Side-chain changes in a minibinder against a bacterial ProQ/FINO family protein

The starting design was a 72-residue minibinder with two helices and a short C-terminal strand, modelled against a bacterial ProQ/FINO family protein.

Target sequence: MGMAEDFATLEQALADLVLRYEQYFSGLEKREPLPLRGEVERTVRRYIGTPINNTMLKHKFATLVARFNTYREHWNRILRLMEEGKYSRDRFISDLHQRQRGGASPAKAEPDRPTPAGPDNQVERVYREYCEARKSCNLPTDGISRDQIRAAIEKQKPALKGKLGTDDLAFRVVVEDGKPKIKAGLKK

Starting design: MSARERRRIYLLLRLIIALDFLLFLIERFRNNHHHNHHHREDQIIQIREARRRFRRYLREFIDAMLEVEIDV

Predicted starting complex, target first:
């Protein structure tokens, strides 16, 4: 009737709940995910103590309940620690919540570079992205050339090679504090 | 506080939470003597997943700390 569907929904809801608690504890999400937690709890209560004739469904439910209890114990421990430390951290938490209203940075964690065909394609991509970022910030783009981008990248390569130990660098363009910026890091 | 610092703090907190969960699972596994091998097998699966997540978050944090801004 709906047991297999309910257990599939429970599995998905538990996975989503785990992610939302991570976001809450790390400050990305402001509110504890109580509605979703309640949904998971209700589904577990509905079937706890109910005979399950299908061996595969019986095992699946037992596994999901054990996983939920494991996470619940861990979450409750963190929640208690947060309450115990809350007064001394009031300013830090307030700063995190203000940043969340101003735009979350994890949504910008998408891959920010295509697979380049060669070195000049990398410079071209960075140039285009930098010019677009300048336009989004209402800054002029007519003073920016591909040669300037290439020169800036080449200027940094020796220091980065010494620091990072590789020539295999990745570049991305971001807007920070209303200004476009170019970041260099390790290629993955 | 800069956007760079905010991102680094977020990645650090996420990394710490991931490590704490991994350690919690290991301690539970060490303290439990289960006769049901399906339950014990699931505990091992959870530990492996938590370790993979911790390693990913560690690499992401290290990458963020090593990132350099280029002056144009």

All structures here were computed, and every verdict on binding is a prediction drawn from the modelled interface, not a measurement.

The binder's first helix laid Y10, L13 and I17 around target S26, and F21 and F24 against target H74, while its D20 paired with target R77. In the second helix, D42 and Q46 met target R67, and Y57 hydrogen-bonded to target E22. The binder's strand made backbone hydrogen bonds with target I182 and A184.

1. The changes Y10→M and L25→F were strongly disfavored by the calculation. In the first helix, Y10 had rested on target S26 and L28, whereas L25 had only grazed target T70. The variant could not be placed reliably, so its contacts offered no explanation. The starting design was kept.

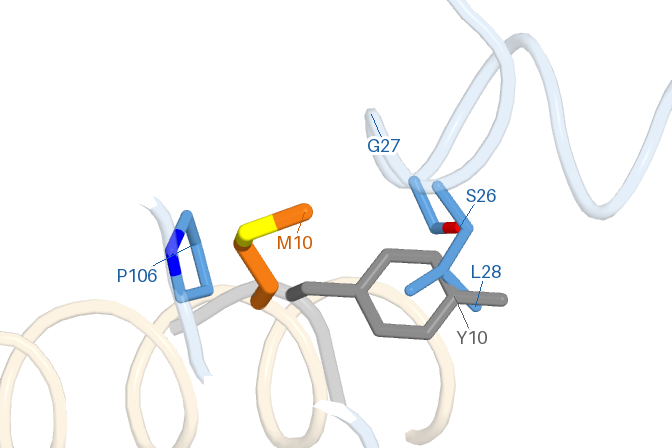
Y10→M near target S26 and L28, with the old side chain gray, the new one orange and target residues blue. Only one of the repeated predictions is pictured each time, with dashes for its possible hydrogen bonds; the text follows the consensus of the predictions, so the two can differ.

2. With H39→F, the modelled interaction got stronger. This second-helix histidine had scarcely reached target A66, but phenylalanine settled against target A62. A nonpolar ring probably suited these alanines better than a polar one. The variant became the best design so far.

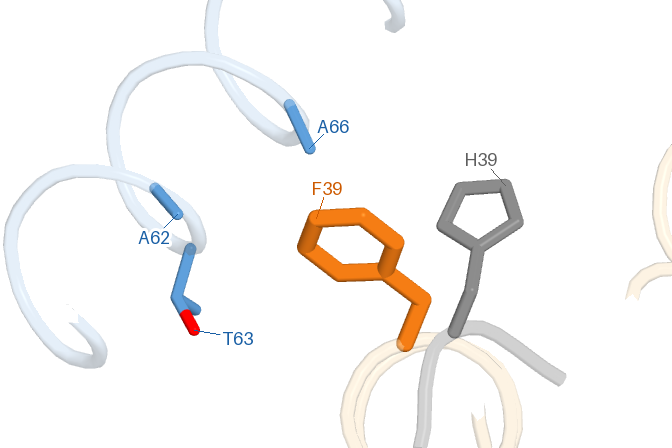
H39→F beside target A62, T63 and A66.

3. Combining I17→T with D20→G made the design far less likely to bind, by the model. Binder I17 had covered target F25 and S26, and D20 had made a hydrogen bond to target H74 and a salt bridge to target R77. No dependable pose emerged. Lost nonpolar surface, lost charge or glycine's tendency to loosen a helix could each have contributed, and both changes were dropped.

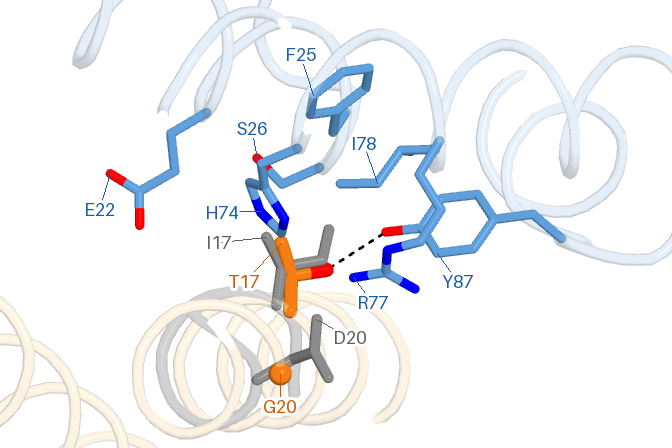
I17→T and D20→G with target F25, S26, H74 and R77.

4. Y10→V left the modelled interaction about the same. The smaller valine still touched target L28 but no longer reached S26, which suggested that the aromatic ring added little. The best design so far retained tyrosine.

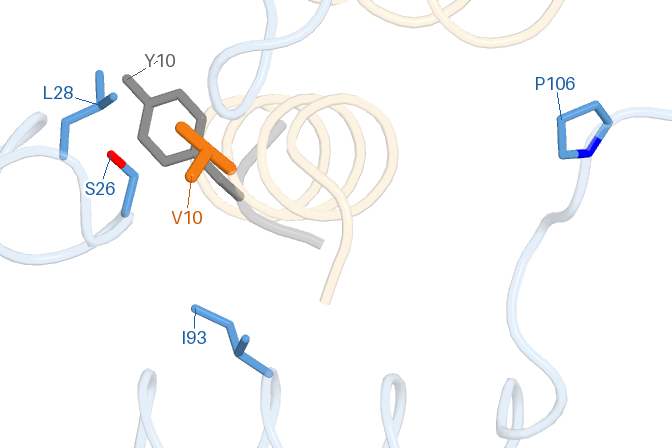
Y10→V next to target S26 and L28.

5. A variant carrying I17→V and D42→E was expected to be a much weaker binder. V17 kept target F25 but lost S26, while E42 kept the salt bridge to target R67 but lost T63. Three other contacts also went: binder D20's hydrogen bond to target H74, F39's contact with target A62 and Q46's with target R67. Two conservative changes had apparently unsettled both helices, and neither was kept.

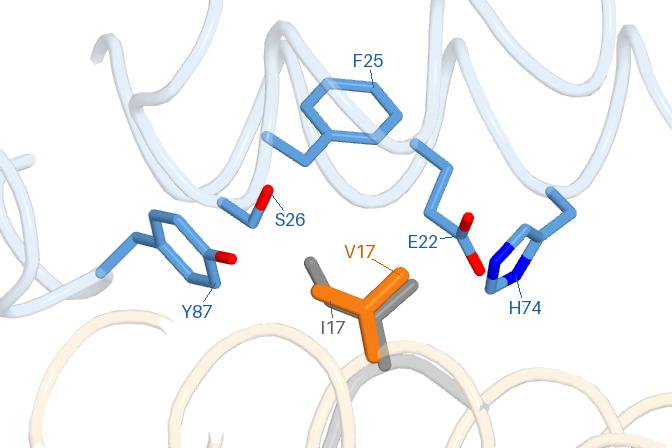
I17→V with target E22, F25 and S26.

6. The calculation was largely indifferent to V68→A in the strand. Alanine gave up valine's contacts with target L160 and K163, and binder E69 came near the like-charged target E176. The backbone hydrogen bond to target A184 survived and perhaps mattered more than the side chain. Valine stayed.

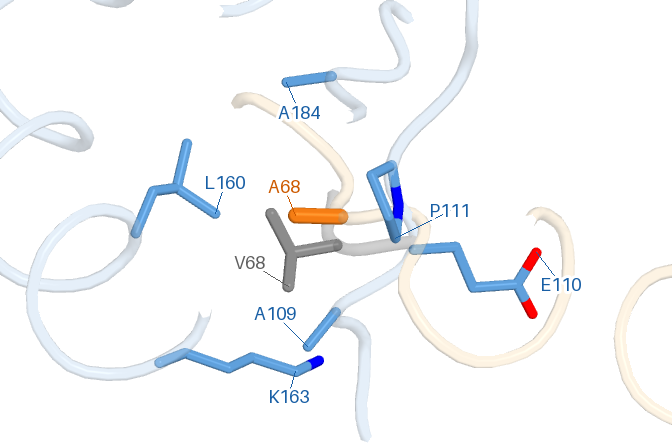
V68→A among target L160, K163 and A184.

7. After F24→I and R28→V, the modelled interaction got much weaker. On the first helix, F24 had spread across target T70, E73 and H74, while R28 had touched target T70 and formed a salt bridge with E73. The new pose was uncertain, but shorter, β-branched side chains would plausibly cover less of this surface, and valine cannot pair with a charge. The pair was discarded.

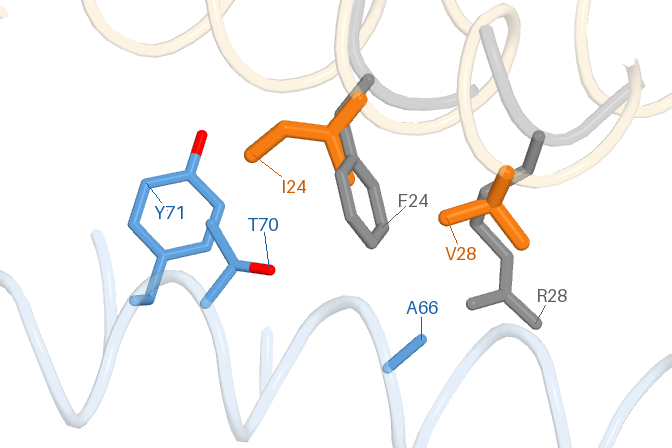
F24→I and R28→V near target A66, T70 and Y71, with the old binder laid onto the new pose.

8. D42→N was disfavored by the calculation. Aspartate had leaned on target T63 and paired with target R67, whereas its neutral counterpart held no lasting contact. Binder F39 and Q46 also lost their partners, although F21 gained target T70. In this design the charge seemed to hold the second helix in place, and D42 remained.

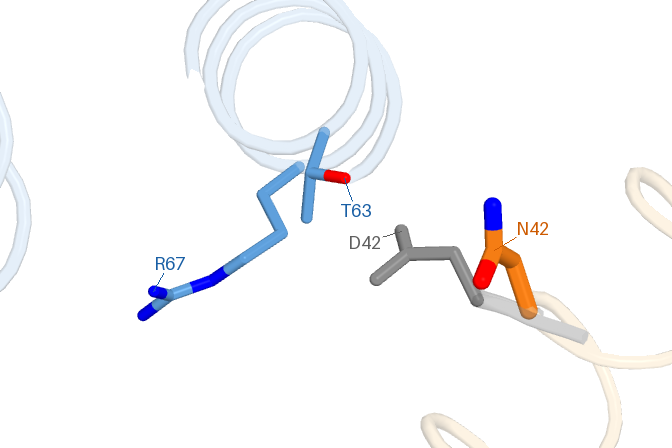
D42→N facing target T63 and R67.

9. By the model, L25→K was far less likely to bind, and it was set aside. Leucine had only brushed target T70 and the variant had no reliable placement, so contacts did not explain the loss. Since trial 1 had also replaced L25, this leucine may have supported the binder's own fold.

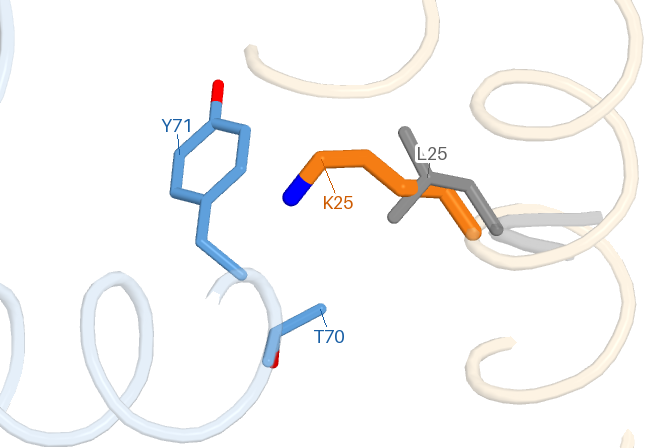
L25→K near target T70 and Y71.

10. The calculation strongly disfavored Y57→E with E67→D. Binder Y57 had lain against target E22 and hydrogen-bonded to it, while E67, in the loop before the strand, had paired with target R172 and touched K183. An acid facing target E22 might have been repelled, but the pose was too uncertain to show this. Neither change was carried forward.

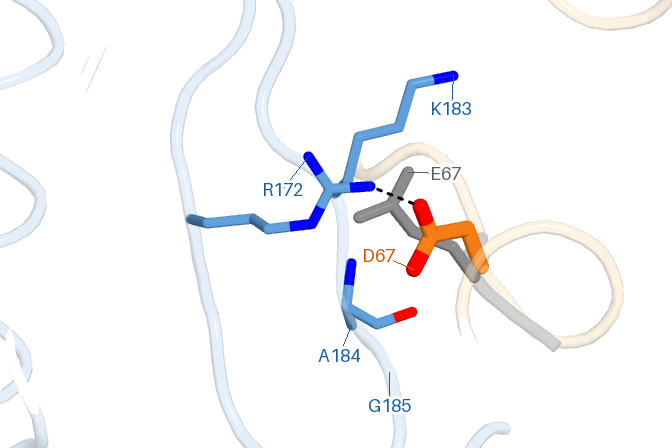
E67→D beside target R172 and K183.

11. Together, D42→E and Q46→M gave what was expected to be a stronger binder. E42 lay along target R67 and preserved the salt bridge. Whereas Q46 had touched only target R67, the flexible, nonpolar methionine also reached T70 and Y71. Binder H38 gained a hydrogen bond to target H59, E49 paired with target R67, and F39 moved from target A62 to A66, though F24 lost target T70. The broader packing probably helped, but neither change was tested alone. Both entered the best design so far.

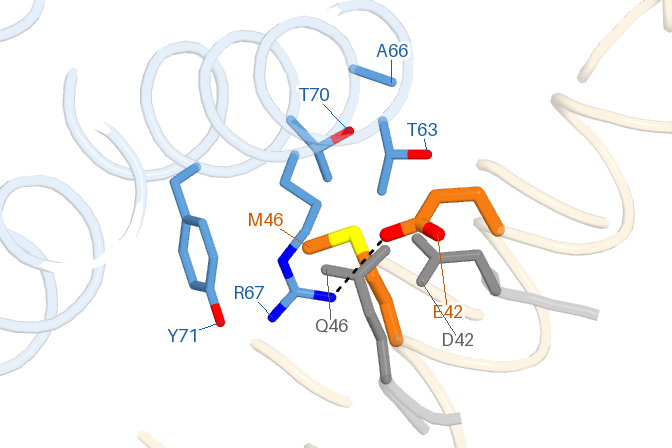
D42→E and Q46→M with target T63, R67, T70 and Y71.

12. E42→F and M46→R made the modelled interaction much weaker. F42 touched target T63 and A66 but offered no salt bridge, and R46 lost target T70 and Y71 while bringing a positive charge beside target R67. The binder shifted, parting its H38 from target H59 and its R28 from target T70. Repulsion was a likely contributor, and the design from trial 11 stood.

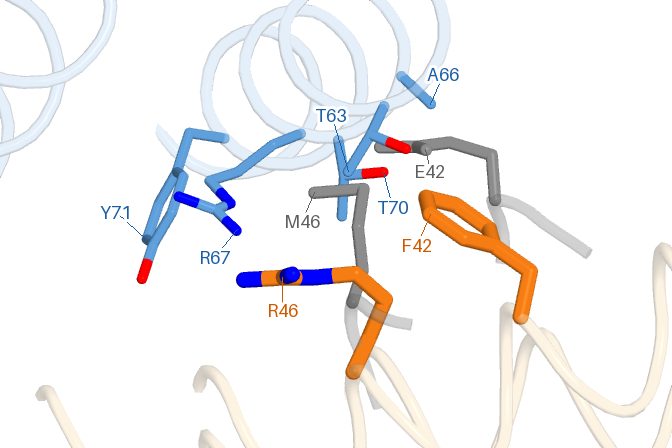
E42→F and M46→R with target T63, A66 and R67.

13. With D20→Q and L66→M, the design was less likely to bind, by the model. At the end of the second helix, M66 touched target L164 as leucine had. Q20, however, lost both the hydrogen bond to target H74 and the salt bridge to target R77, making it the likelier cause. Binder E69 also drew near the like-charged target E176. The changes were not kept.

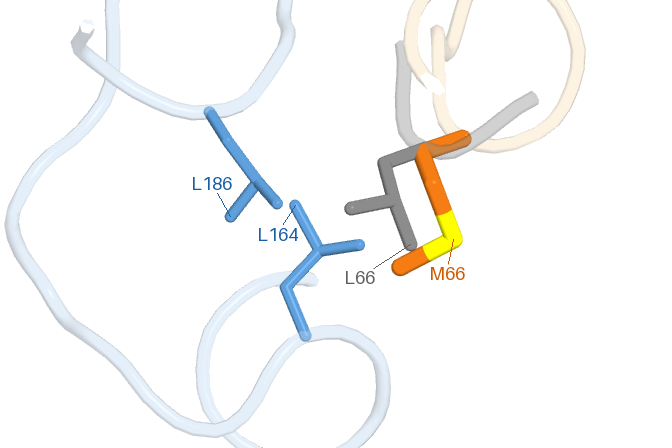
L66→M beside target L164 and L186.

14. The pair L13→F and E42→V was favored by the calculation. F13 kept leucine's contacts with target S26 and F92 and added R89, consistent with the way aromatic rings lie against arginine. V42 traded the salt bridge with target R67 for contact with target T63, against which binder H38 now also rested. Losing the acid may have been tolerable here, unlike in trial 8, because binder E49 had come to pair with target R67. The changes shared the credit and formed the new best design so far.

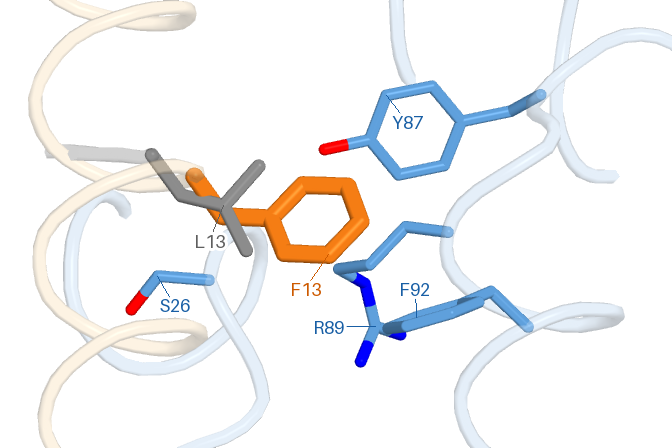
L13→F among target S26, R89 and F92.

15. E67→R left the design about as likely to bind, by the model. Arginine lost glutamate's salt bridge to target R172 and its contact with K183. The pose shifted, costing binder V68 its contact with target L160 and its backbone bond to A184, and binder I70 its contact with target Q156. The contacts did not explain why this cost so little, but the tolerance pointed to Y57→E as the likelier problem in trial 10. E67 was retained.

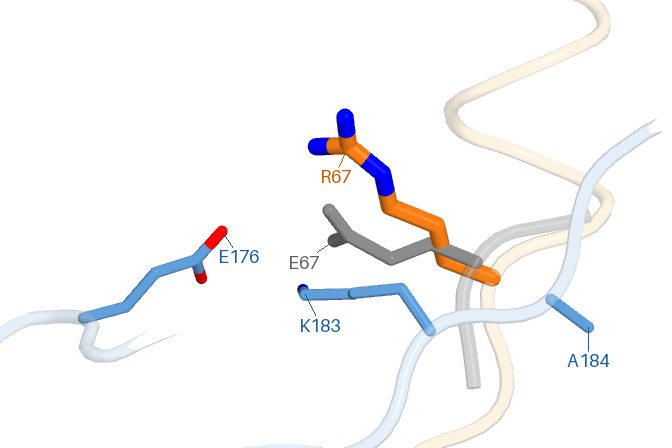
E67→R near target E176, K183 and A184, with the old binder laid onto the new pose.

The best design overall came from trial 14. It differed from the start by L13→F, H39→F, D42→V and Q46→M, had a confidently predicted interface, and was expected to be a much stronger binder than the starting design.

Final design: MSARERRRIYLLFRLIIALDFLLFLIERFRNNHHHNHHFREVQIIMIREARRRFRRYLREFIDAMLEVEIDV

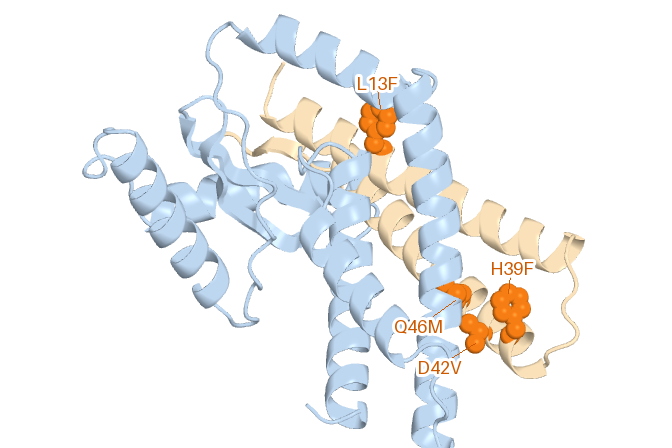
The final complex, with the target pale blue, the binder pale orange and the side chains that differ from the start as orange spheres.

Against this target, the predictions favored a first helix mixing large nonpolar side chains with matched charges. Binder F13 met target R89 and F92, I17 met target F25 and S26, and F21 and F24 lay against target H74. Binder D20 and R28 paired with target R77 and E73, respectively.

On the second helix, they favored nonpolar F39, V42 and M46 along the target helix from T63 to Y71. They also favored an acid within reach of target R67, supplied in the end by binder E49, and kept binder Y57 opposite target E22. The strand paired with the target's backbone and set binder I70 against target F171 and I182, while binder positions 10, 67 and 68 each tolerated a substitution.

The calculation disfavored lysine at binder position 25 and leaving target R67 without an acidic partner. On the less direct evidence of paired changes, it also argued against shrinking binder I17, F24 or R28, neutralizing binder D20, and placing like charges beside target R67 or E22.